# Nanobody replacements at the surface of a sensor histidine kinase

The binder covers a patch of its target made of a proline-rich loop, a short stretch of strand and the face of a neighboring helix. The target sequence comes from a Burkholderiaceae PAS/PAC sensor hybrid histidine kinase and may represent a single domain. The binder is a nanobody that meets this patch with its CDR2 and CDR3 loops. All structures and binding effects described here are predicted by computation, and none is measured in the laboratory.

Target sequence: MIRALLVDDDVGPLEAIREVFEIHGFQVIVSNNGKSGLNEALQSLPDLVLTDWEMPQLDGVSLCRALRGNPRFGGVPLILISGKSPPPDGHLWDVFFKKPVDIRALEEVIRRLKRRRTD

Starting nanobody: QVQLVESGGGSVQPGGSLRLSCVVSGYTSILKMMGWFRQVPGKGLEWVSGISVRDSTTYYADSVKGRFTISQDNAKNTVYLQMNSLKPEDTAMYYCAAARVVPRLANLFDYWGKGTQVTVSS

Structure prediction before any mutation:
């Protein structure tokens, strides 16, 4: 079972995103802040993480930094979403989407990231 | 329908400089990211640098940071890679690439040029 962790303190925008991941065969886990998201990542070892940037407890860039620093997550794609422009230090994430997230673009990215895993 | 054409490759001695150009044509309004990748024969593609088209934010691999500068000239539909302080390990085929999202992974780039060779040797 391929697992996606979605981290966002606002549940409403995640519904369409969650559905996209589920249609593409992911088991979806949701966390509502960066600290609980990090704890969940360490426990469940997801195959992909999508996180909002602006969150309480631990923001999404800080979450990406923590995951990048852990070798257990070396091959795990990190998707960052935000209402702001992408952060200048891009090595912390693999794909960025500005809100509102283009669902068609997200679907194509998900298909390509799944293909990468099987190569 | 996007086409990318690289130029500016060549041979230089260690410590030298080259400027690569990538001319972008076709339906360019869909592009969000331009990037440079490089490949040594028998090895995988290595991401080198990228520029977010809309806000001009630049990104660099650690191996080239401080030596390479990516830039764009929207009037000429051209992306540049200024390569300074070149080392023998920079020898590779350099590819310009473009994407409809903001990625760092090669498989997320939609359009690719044919490449231009850079050789750094004494």
């Amino acid at each position: 079972m391929i697992r996606a962790l979605l981290v966002d303190d606002d549940v409403g925008p995640l519904e369409a995103i969650r559905e996209v991941f589920e249609i593409h065969g992911f088991q979806v886990i949701v966390s509502n802040n960066g600290k609980s998201g990090l704890n969940e990542a360490l426990q469940s070892l997801p195959d992909l993480v999508l996180t909002d940037w602006e969150m309480p407890q631990l923001d999404g860039v800080s979450l990406c930094r923590a995951l990048r620093g852990n070798p257990r997550f070396g091959g795990v794609p990190l998707i960052l979403i935000s209402g702001k422009s992408p952060p200048p230090d891009g090595h912390l994430w693999d794909v960025f989407f500005k809100k509102p997230v283009d669902i068609r673009a997200l679907e194509e990215v998900i298909r390509r990231l799944k293909r990468r895993r099987t190569d | 329908q996007v086409q990318l054409v690289e130029s500016g490759g060549g041979s230089v001695q260690p410590g030298g400089s080259l400027r690569l150009s990538c001319v972008v044509s076709g339906y360019t309004s869909i592009l969000k990211m331009m990037g440079w990748f490089r490949q040594v024969p028998g090895k995988g593609l290595e991401w080198v640098s990228g520029i977010s088209v809309r806000d001009s934010t630049t990104y660099y691999a650690d191996s080239v940071k401080g030596r390479f500068t990516i830039s764009q000239d929207n009037a000429k539909n051209t992306v540049y890679l200024q390569m300074n302080s070149l080392k023998p390990e920079d020898t590779a085929m350099y590819y310009c690439a473009a994407a409809r999202v903001v990625p760092r992974l090669a498989n997320l780039f939609d359009y690719w040029g044919k490449g231009t060779q850079v050789t750094v040797s004494s």

Residues are numbered sequentially along each chain, without an antibody numbering scheme. Every replacement is in the binder. Each mutant is made from and compared with the working design, the best so far, and its replacements are carried forward only if it ranks higher.

## 1. Tyrosine 59 to tryptophan and arginine 104 to proline

In CDR2, Tyr59 hydrogen-bonds to the backbone of target Pro87 and rests against Pro88, Gly90 and Trp93. In CDR3, Arg104 contacts and hydrogen-bonds to target Gly90 and His91, and shares a backbone hydrogen bond with Asp94. The mutant ranks far lower.

No reliable binding pose emerges. Tryptophan may crowd the target loop, or proline may distort CDR3, but the two effects cannot be separated.

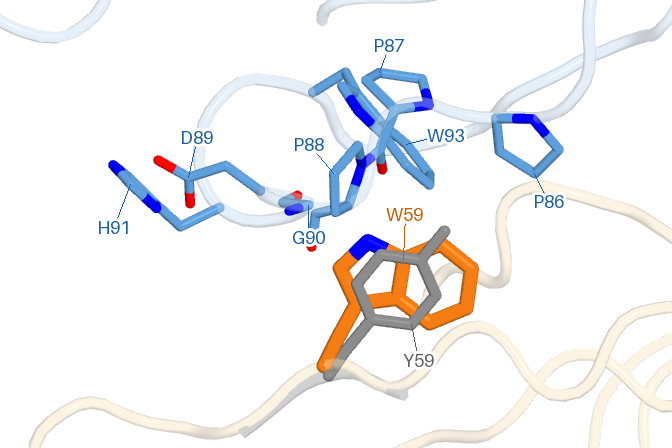
Tyrosine 59 to tryptophan, laid onto the earlier design's pose near target Pro87, Pro88, Gly90 and Trp93, with the old side chain gray, the new one orange and target residues blue. Dashes in these pictures mark polar contacts in a single prediction; the discussion ignores those that don't recur across predictions.

## 2. Serine 52 to valine and asparagine 107 to glutamate

Ser52 in CDR2 only grazes target Pro86, while Asn107 in CDR3 hydrogen-bonds with target Arg112 and lies against Arg116. Together the replacements are predicted to strengthen binding, and both enter the working design.

Val52 remains marginal to the interface. Glu107 keeps a backbone hydrogen bond to Arg112 and adds a salt bridge with Arg116, and binder Arg104 gains contacts with target His91 and Trp93. An acid beside the arginine-rich helix is a plausible source of the gain, although neither replacement is tested alone.

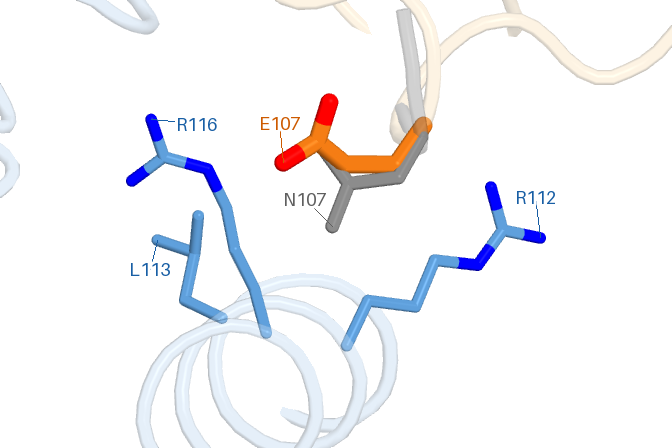
Asparagine 107 to glutamate, with target Arg112, Leu113 and Arg116.

## 3. Phenylalanine 109 to leucine

Phe109 in CDR3 has only a glancing contact with target Arg112. This mutant is strongly disfavored by the calculation.

The complex cannot be modelled with confidence, which the loss of so slight a contact does not explain. The aromatic ring may instead brace CDR3 against the body of the nanobody.

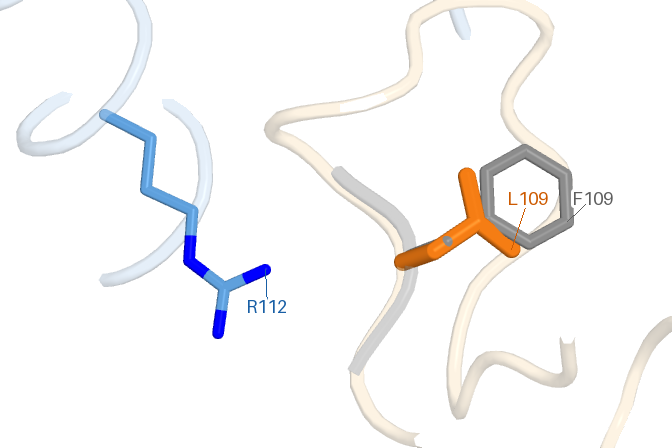
Phenylalanine 109 to leucine, with target Arg112.

## 4. Tyrosine 59 to methionine

Tyr59 bonds to the backbone of target Pro87 and covers Pro88, Gly90 and Trp93. Predicted binding is essentially unchanged, so tyrosine stays.

Met59 keeps the Gly90 and Trp93 contacts but loses the others. Binder Arg104 meanwhile forms a salt bridge with target Asp94 and approaches the like-charged Arg68. The tyrosine hydrogen bond appears dispensable, though this rearrangement could mask a cost.

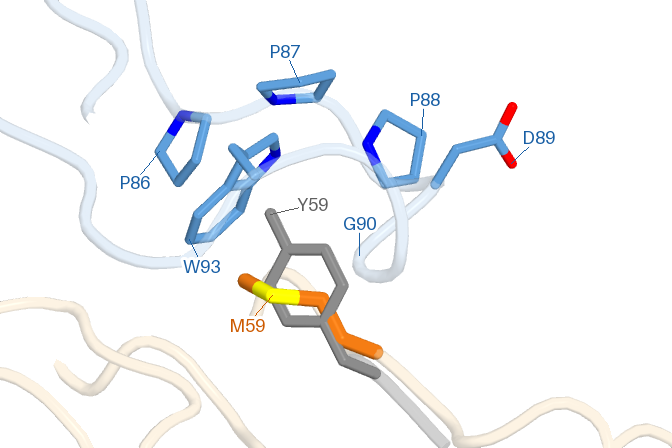
Tyrosine 59 to methionine, with target Pro87, Pro88, Gly90 and Trp93.

## 5. Leucine 105 to arginine and phenylalanine 109 to isoleucine

Leu105 in CDR3 sits against target Asp94, and Phe109 brushes target Arg112. The mutant is predicted to bind far more weakly.

It has no dependable pose. The result resembles that of mutant 3, which also lacks the ring at position 109, but Arg105 may share the responsibility.

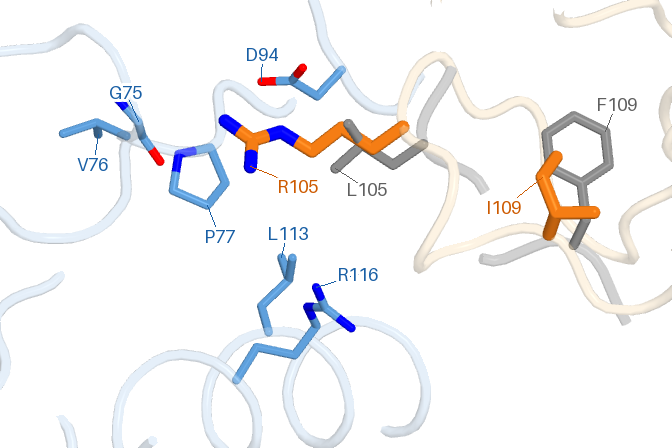
Leucine 105 to arginine and phenylalanine 109 to isoleucine, with target residues including Asp94, Leu113 and Arg116.

## 6. Arginine 100 to tryptophan

Arg100 in CDR3 lies close to target Arg112, a potentially repulsive pairing. The replacement is predicted to diminish binding.

Trp100 removes that pairing and touches the target's Arg104 and Ala105, so the contacts do not account for the decline. A bulky ring may be poorly suited to this charged edge of the site.

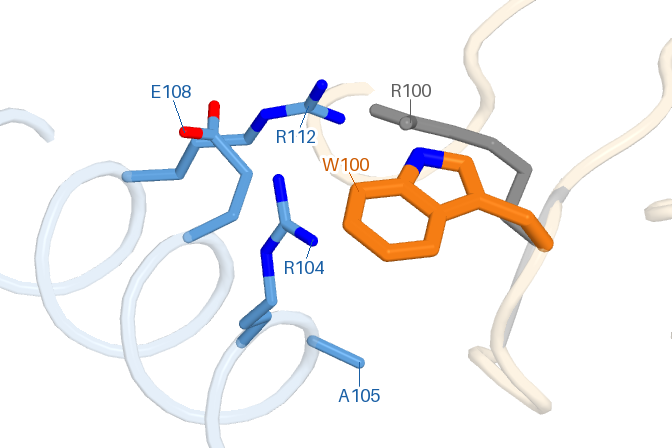
Arginine 100 to tryptophan, with the target's Arg104, Ala105, Glu108 and Arg112.

## 7. Proline 103 to threonine

Pro103 in CDR3 makes faint contact with target Asp94 and Val95. The mutant ranks far higher and becomes the working design.

Thr103 hydrogen-bonds to the backbone of Asp94 and settles against Val95. Binder Arg104 gives up its contacts with target Gly90 and a hydrogen bond to His91, forming a salt bridge with Asp94 and moving near Arg68. Unlike proline, threonine can donate hydrogen bonds and leaves the backbone freer, which probably helps CDR3 fit along the target strand.

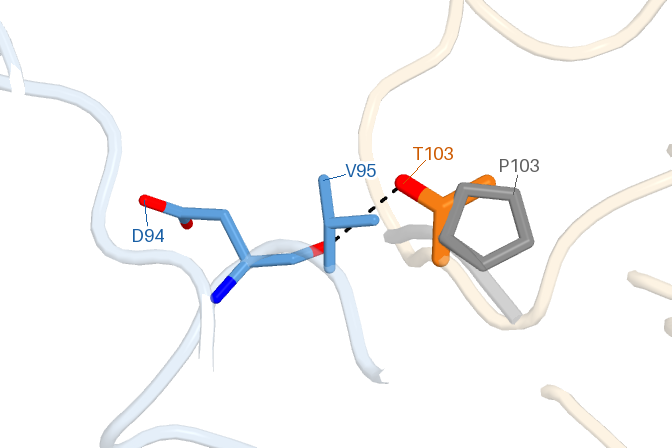
Proline 103 to threonine, with target Asp94 and Val95.

## 8. Valine 101 to isoleucine

Val101 in CDR3 nestles against target Phe97 and Val109, where strand meets helix. The calculation shows no clear preference, and valine is retained.

Although larger, Ile101 touches target Val95, Phe97 and Val109 only lightly. This hydrophobic patch seems to accept either branched side chain without rewarding the extra carbon.

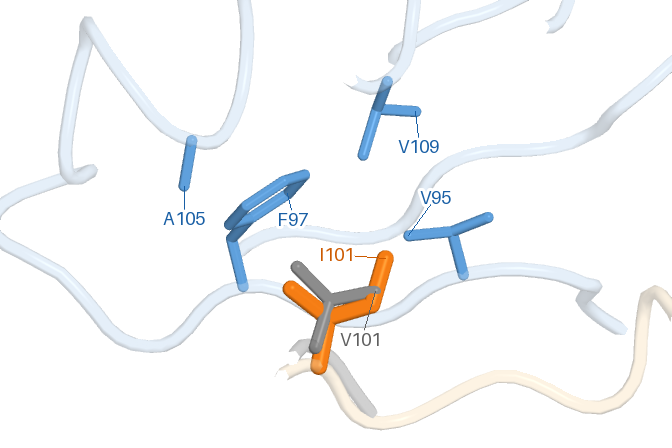
Valine 101 to isoleucine, with target Val95, Phe97, Ala105 and Val109.

## 9. Arginine 104 to tryptophan

Binder Arg104 holds target Asp94 through a salt bridge and a backbone hydrogen bond, while lying near the positive Arg68. The mutant ranks about level with the working design and is set aside.

Trp104 lies against target His91 and Asp94 and hydrogen-bonds to the backbone of Trp93. These contacts, with relief from charge repulsion, may offset the lost bonds to Asp94.

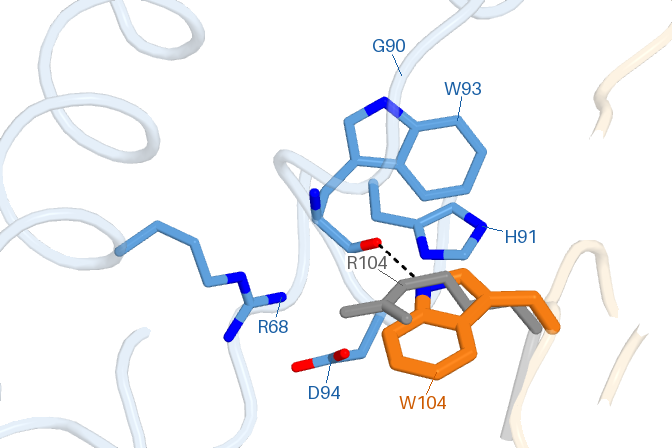
Arginine 104 to tryptophan, with target Arg68, His91, Trp93 and Asp94.

## 10. Aspartate 55 to asparagine and arginine 104 to tyrosine

Asp55 in CDR2 hydrogen-bonds to target Ser85, and binder Arg104 pairs with target Asp94 near Arg68. The combination is predicted to weaken binding.

Asn55 keeps the bond to Ser85. Tyr104 leaves Asp94 for target Gly90, His91 and Trp93, bonding to the His91 backbone. Since tryptophan is tolerated at 104, losing the salt bridge is an incomplete explanation. Tyrosine's placement or the missing charge at 55 could matter.

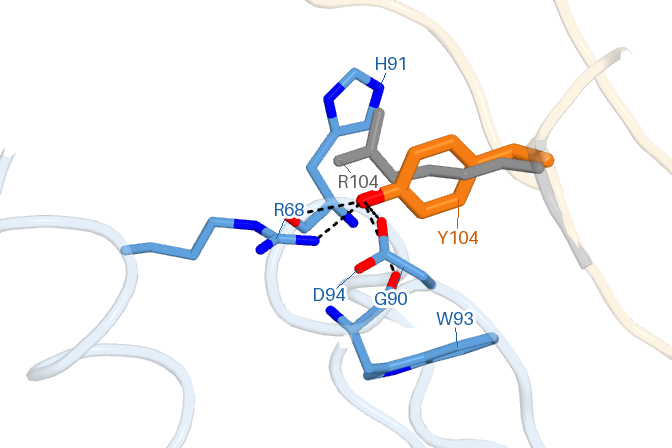
Arginine 104 to tyrosine, with target Gly90, His91, Trp93 and Asp94.

## 11. Glutamate 107 to tryptophan and leucine 108 to tryptophan

Glu107 forms a salt bridge with target Arg116, and its CDR3 neighbor Leu108 rests on target Val109 and Arg112. The mutant ranks far below the working design.

Between them, the rings cover target Val95, Val109, Arg112, Leu113 and Arg116. However, the salt bridge disappears, and binder Val101 loses contact with Val109. Broader coverage probably fails to repay the lost charge pairing and altered fit, though neither tryptophan can be singled out.

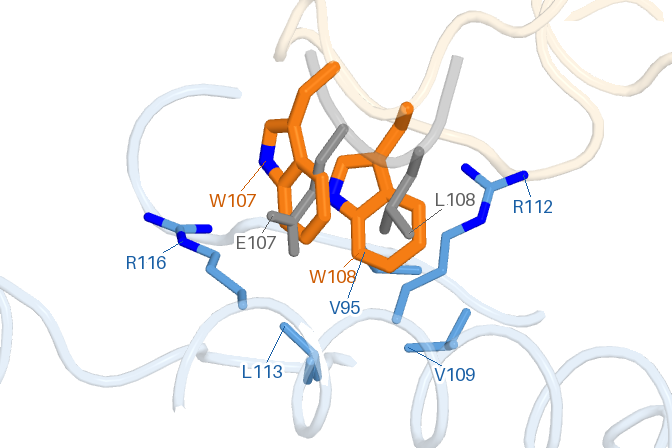
Glutamate 107 to tryptophan and leucine 108 to tryptophan, with target Val95, Val109, Arg112, Leu113 and Arg116.

## 12. Threonine 57 to aspartate

Thr57 in CDR2 now only skims target Pro86 and Pro88. The replacement leaves predicted binding much the same and is not kept.

Asp57 lightly touches target Ser85 and Pro86, while binder Tyr59 gains a hydrogen bond to the Pro86 backbone and loses contact with Asp89. The acid finds no positive partner, which may be why it adds nothing.

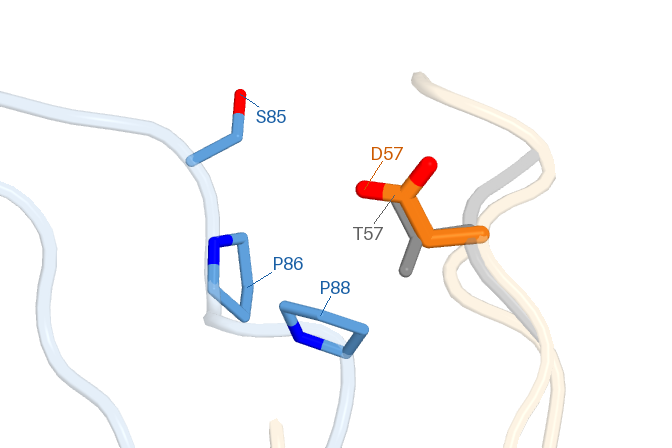
Threonine 57 to aspartate, with target Ser85, Pro86 and Pro88.

## 13. Leucine 105 to asparagine

Leu105 leans against target Asp94. The calculation disfavors this mutant.

Asn105 scarcely reaches target Asp94 and Arg116, and neighboring binder Arg104 loses both its salt bridge and its backbone hydrogen bond to Asp94. Leucine's nonpolar bulk may help keep this part of CDR3 seated.

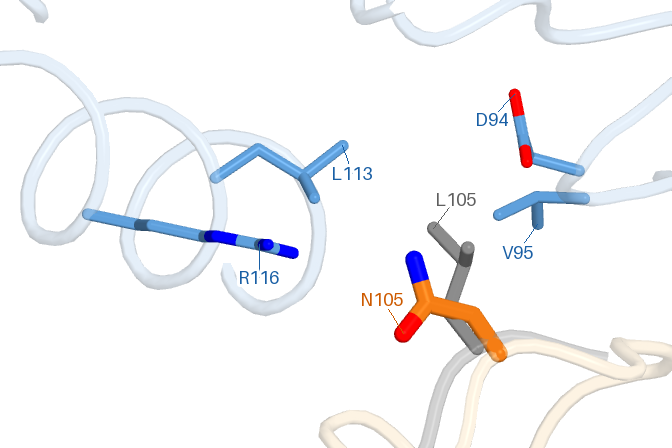
Leucine 105 to asparagine, with target Asp94, Val95, Leu113 and Arg116.

## 14. Leucine 105 to arginine

The same leucine, in contact with target Asp94, is exchanged for arginine, this time with binder Phe109 intact. The mutant is predicted to bind more weakly.

Arg105 keeps the contact and even adds a salt bridge with Asp94. With asparagine also ranking lower, the position appears to prefer a hydrophobic side chain. The new charge pair may not cover the cost of drawing arginine out of water.

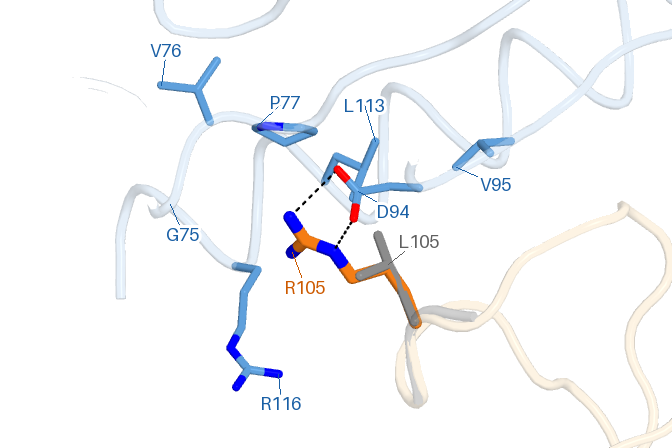
Leucine 105 to arginine, with target residues including Asp94, Val95, Leu113 and Arg116.

## 15. Valine 52 to serine and valine 102 to proline

Val52 lies just within reach of target Pro86. Val102 in CDR3 presses against target Trp93 and Phe96 and shares a backbone hydrogen bond with Phe96. The pair is predicted to diminish binding greatly.

Ser52, the starting residue, makes no consistent contact, while Pro102 retains valine's interactions. The contacts thus leave the size of the drop unexplained. Proline may strain CDR3, or Val52 may contribute more than its light touch suggests.

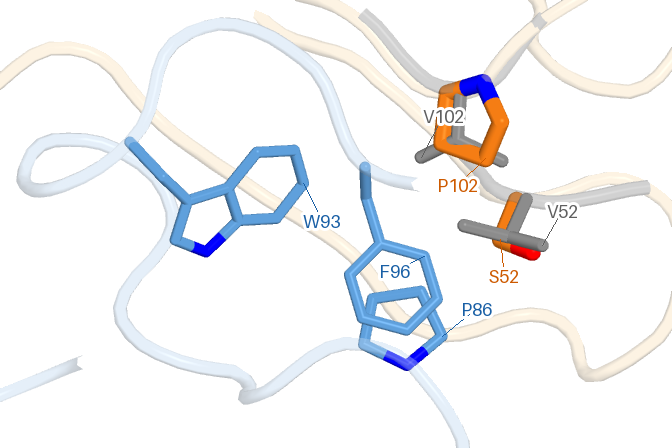
Valine 52 to serine and valine 102 to proline, with target Pro86, Trp93 and Phe96.

## 16. Threonine 57 to isoleucine

Thr57 has only tenuous contact with target Pro86 and Pro88. The replacement is predicted to boost binding and joins the working design.

Ile57 makes firm contact with Pro86, although binder Tyr59 loses touch with target Asp89. A larger nonpolar side chain probably suits the proline ring, offering a hydrophobic fit that neither threonine nor aspartate supplies.

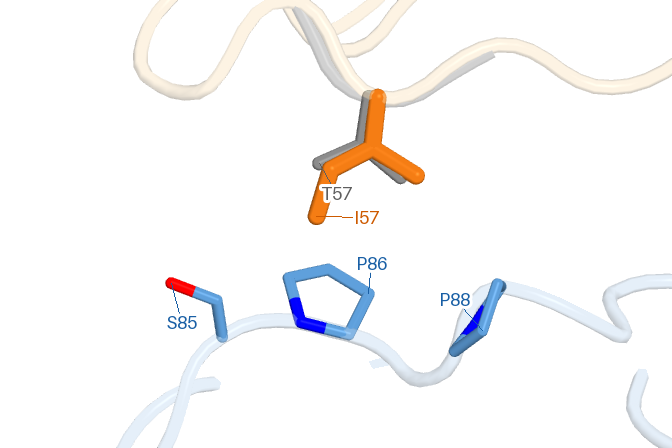
Threonine 57 to isoleucine, with target Ser85, Pro86 and Pro88.

## 17. Arginine 100 to lysine

Arg100 still sits near the like-charged target Arg112. The ranking hardly moves, and arginine remains.

Lys100 has no persistent contact with the target, so the nearby like charge seems to cost little. Compared with the earlier tryptophan result, this suggests that a flexible, polar side chain is easier to accommodate here.

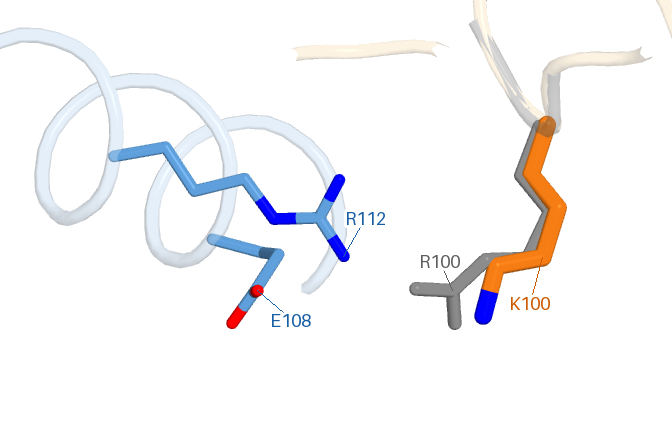
Arginine 100 to lysine, with target Glu108 and Arg112.

## 18. Valine 102 to glycine

Val102 contacts target Trp93 and Phe96 and bonds to the Phe96 backbone. The mutant ranks lower.

Gly102 preserves the hydrogen bond but loses the packing against both aromatic residues. That loss, perhaps with added loop flexibility, is the likely cause. Because the proline-containing mutant keeps these contacts and still ranks poorly, packing alone may not be sufficient.

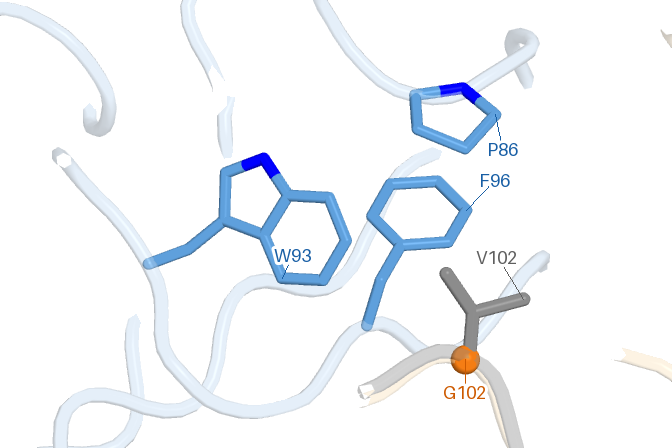
Valine 102 to glycine, with target Pro86, Trp93 and Phe96.

## The final design

The best design overall is mutant 16, which carries serine 52 to valine, threonine 57 to isoleucine, proline 103 to threonine and asparagine 107 to glutamate. It ranks far higher than the starting nanobody, and its interface is predicted with confidence.

Final nanobody: QVQLVESGGGSVQPGGSLRLSCVVSGYTSILKMMGWFRQVPGKGLEWVSGIVVRDSITYYADSVKGRFTISQDNAKNTVYLQMNSLKPEDTAMYYCAAARVVTRLAELFDYWGKGTQVTVSS

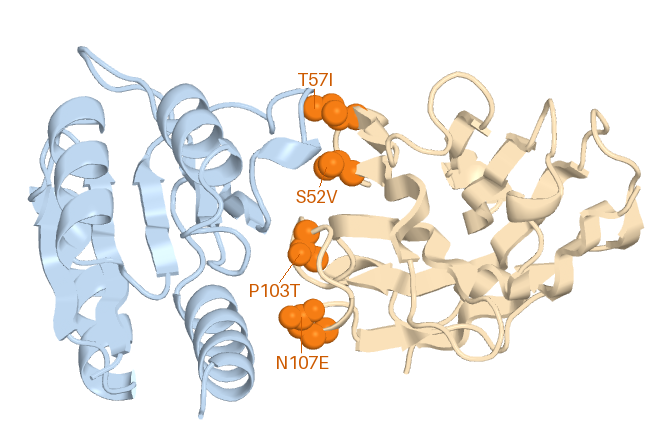
The whole final complex, with the target pale blue, the binder pale orange and the side chains that differ from the start as orange spheres.

## What the predictions favor at this target

CDR3 carries most of the interface. Along the target strand, the predictions favor a branched hydrophobic residue at binder position 101 against Phe97 and Val109, valine at 102 against Trp93 and Phe96, threonine at 103 bonding to the Asp94 backbone, and leucine at 105. Binder position 104 accepts arginine or tryptophan.

At the target helix, the favored design pairs binder Glu107 with Arg116 and binder Asp110 with Arg112, and places binder Leu108 against Val109. At the proline-rich loop, it offers isoleucine at 57 to target Pro86 and tyrosine at 59, where methionine is tolerated, to Gly90 and Trp93. Binder Val52 and Asp55 are retained, but their individual value is unresolved.

The predictions argue against tryptophan at binder position 100, glycine at 102, proline at 103, asparagine or arginine at 105, paired tryptophans at 107 and 108, and loss of the aromatic ring at 109. Proline at 102 or 104 is suspect, though each appears only alongside another replacement. Added bulk or an extra salt bridge does not by itself raise a design's rank, and the larger predicted gains appear to depend on how well CDR3 lies along the target strand.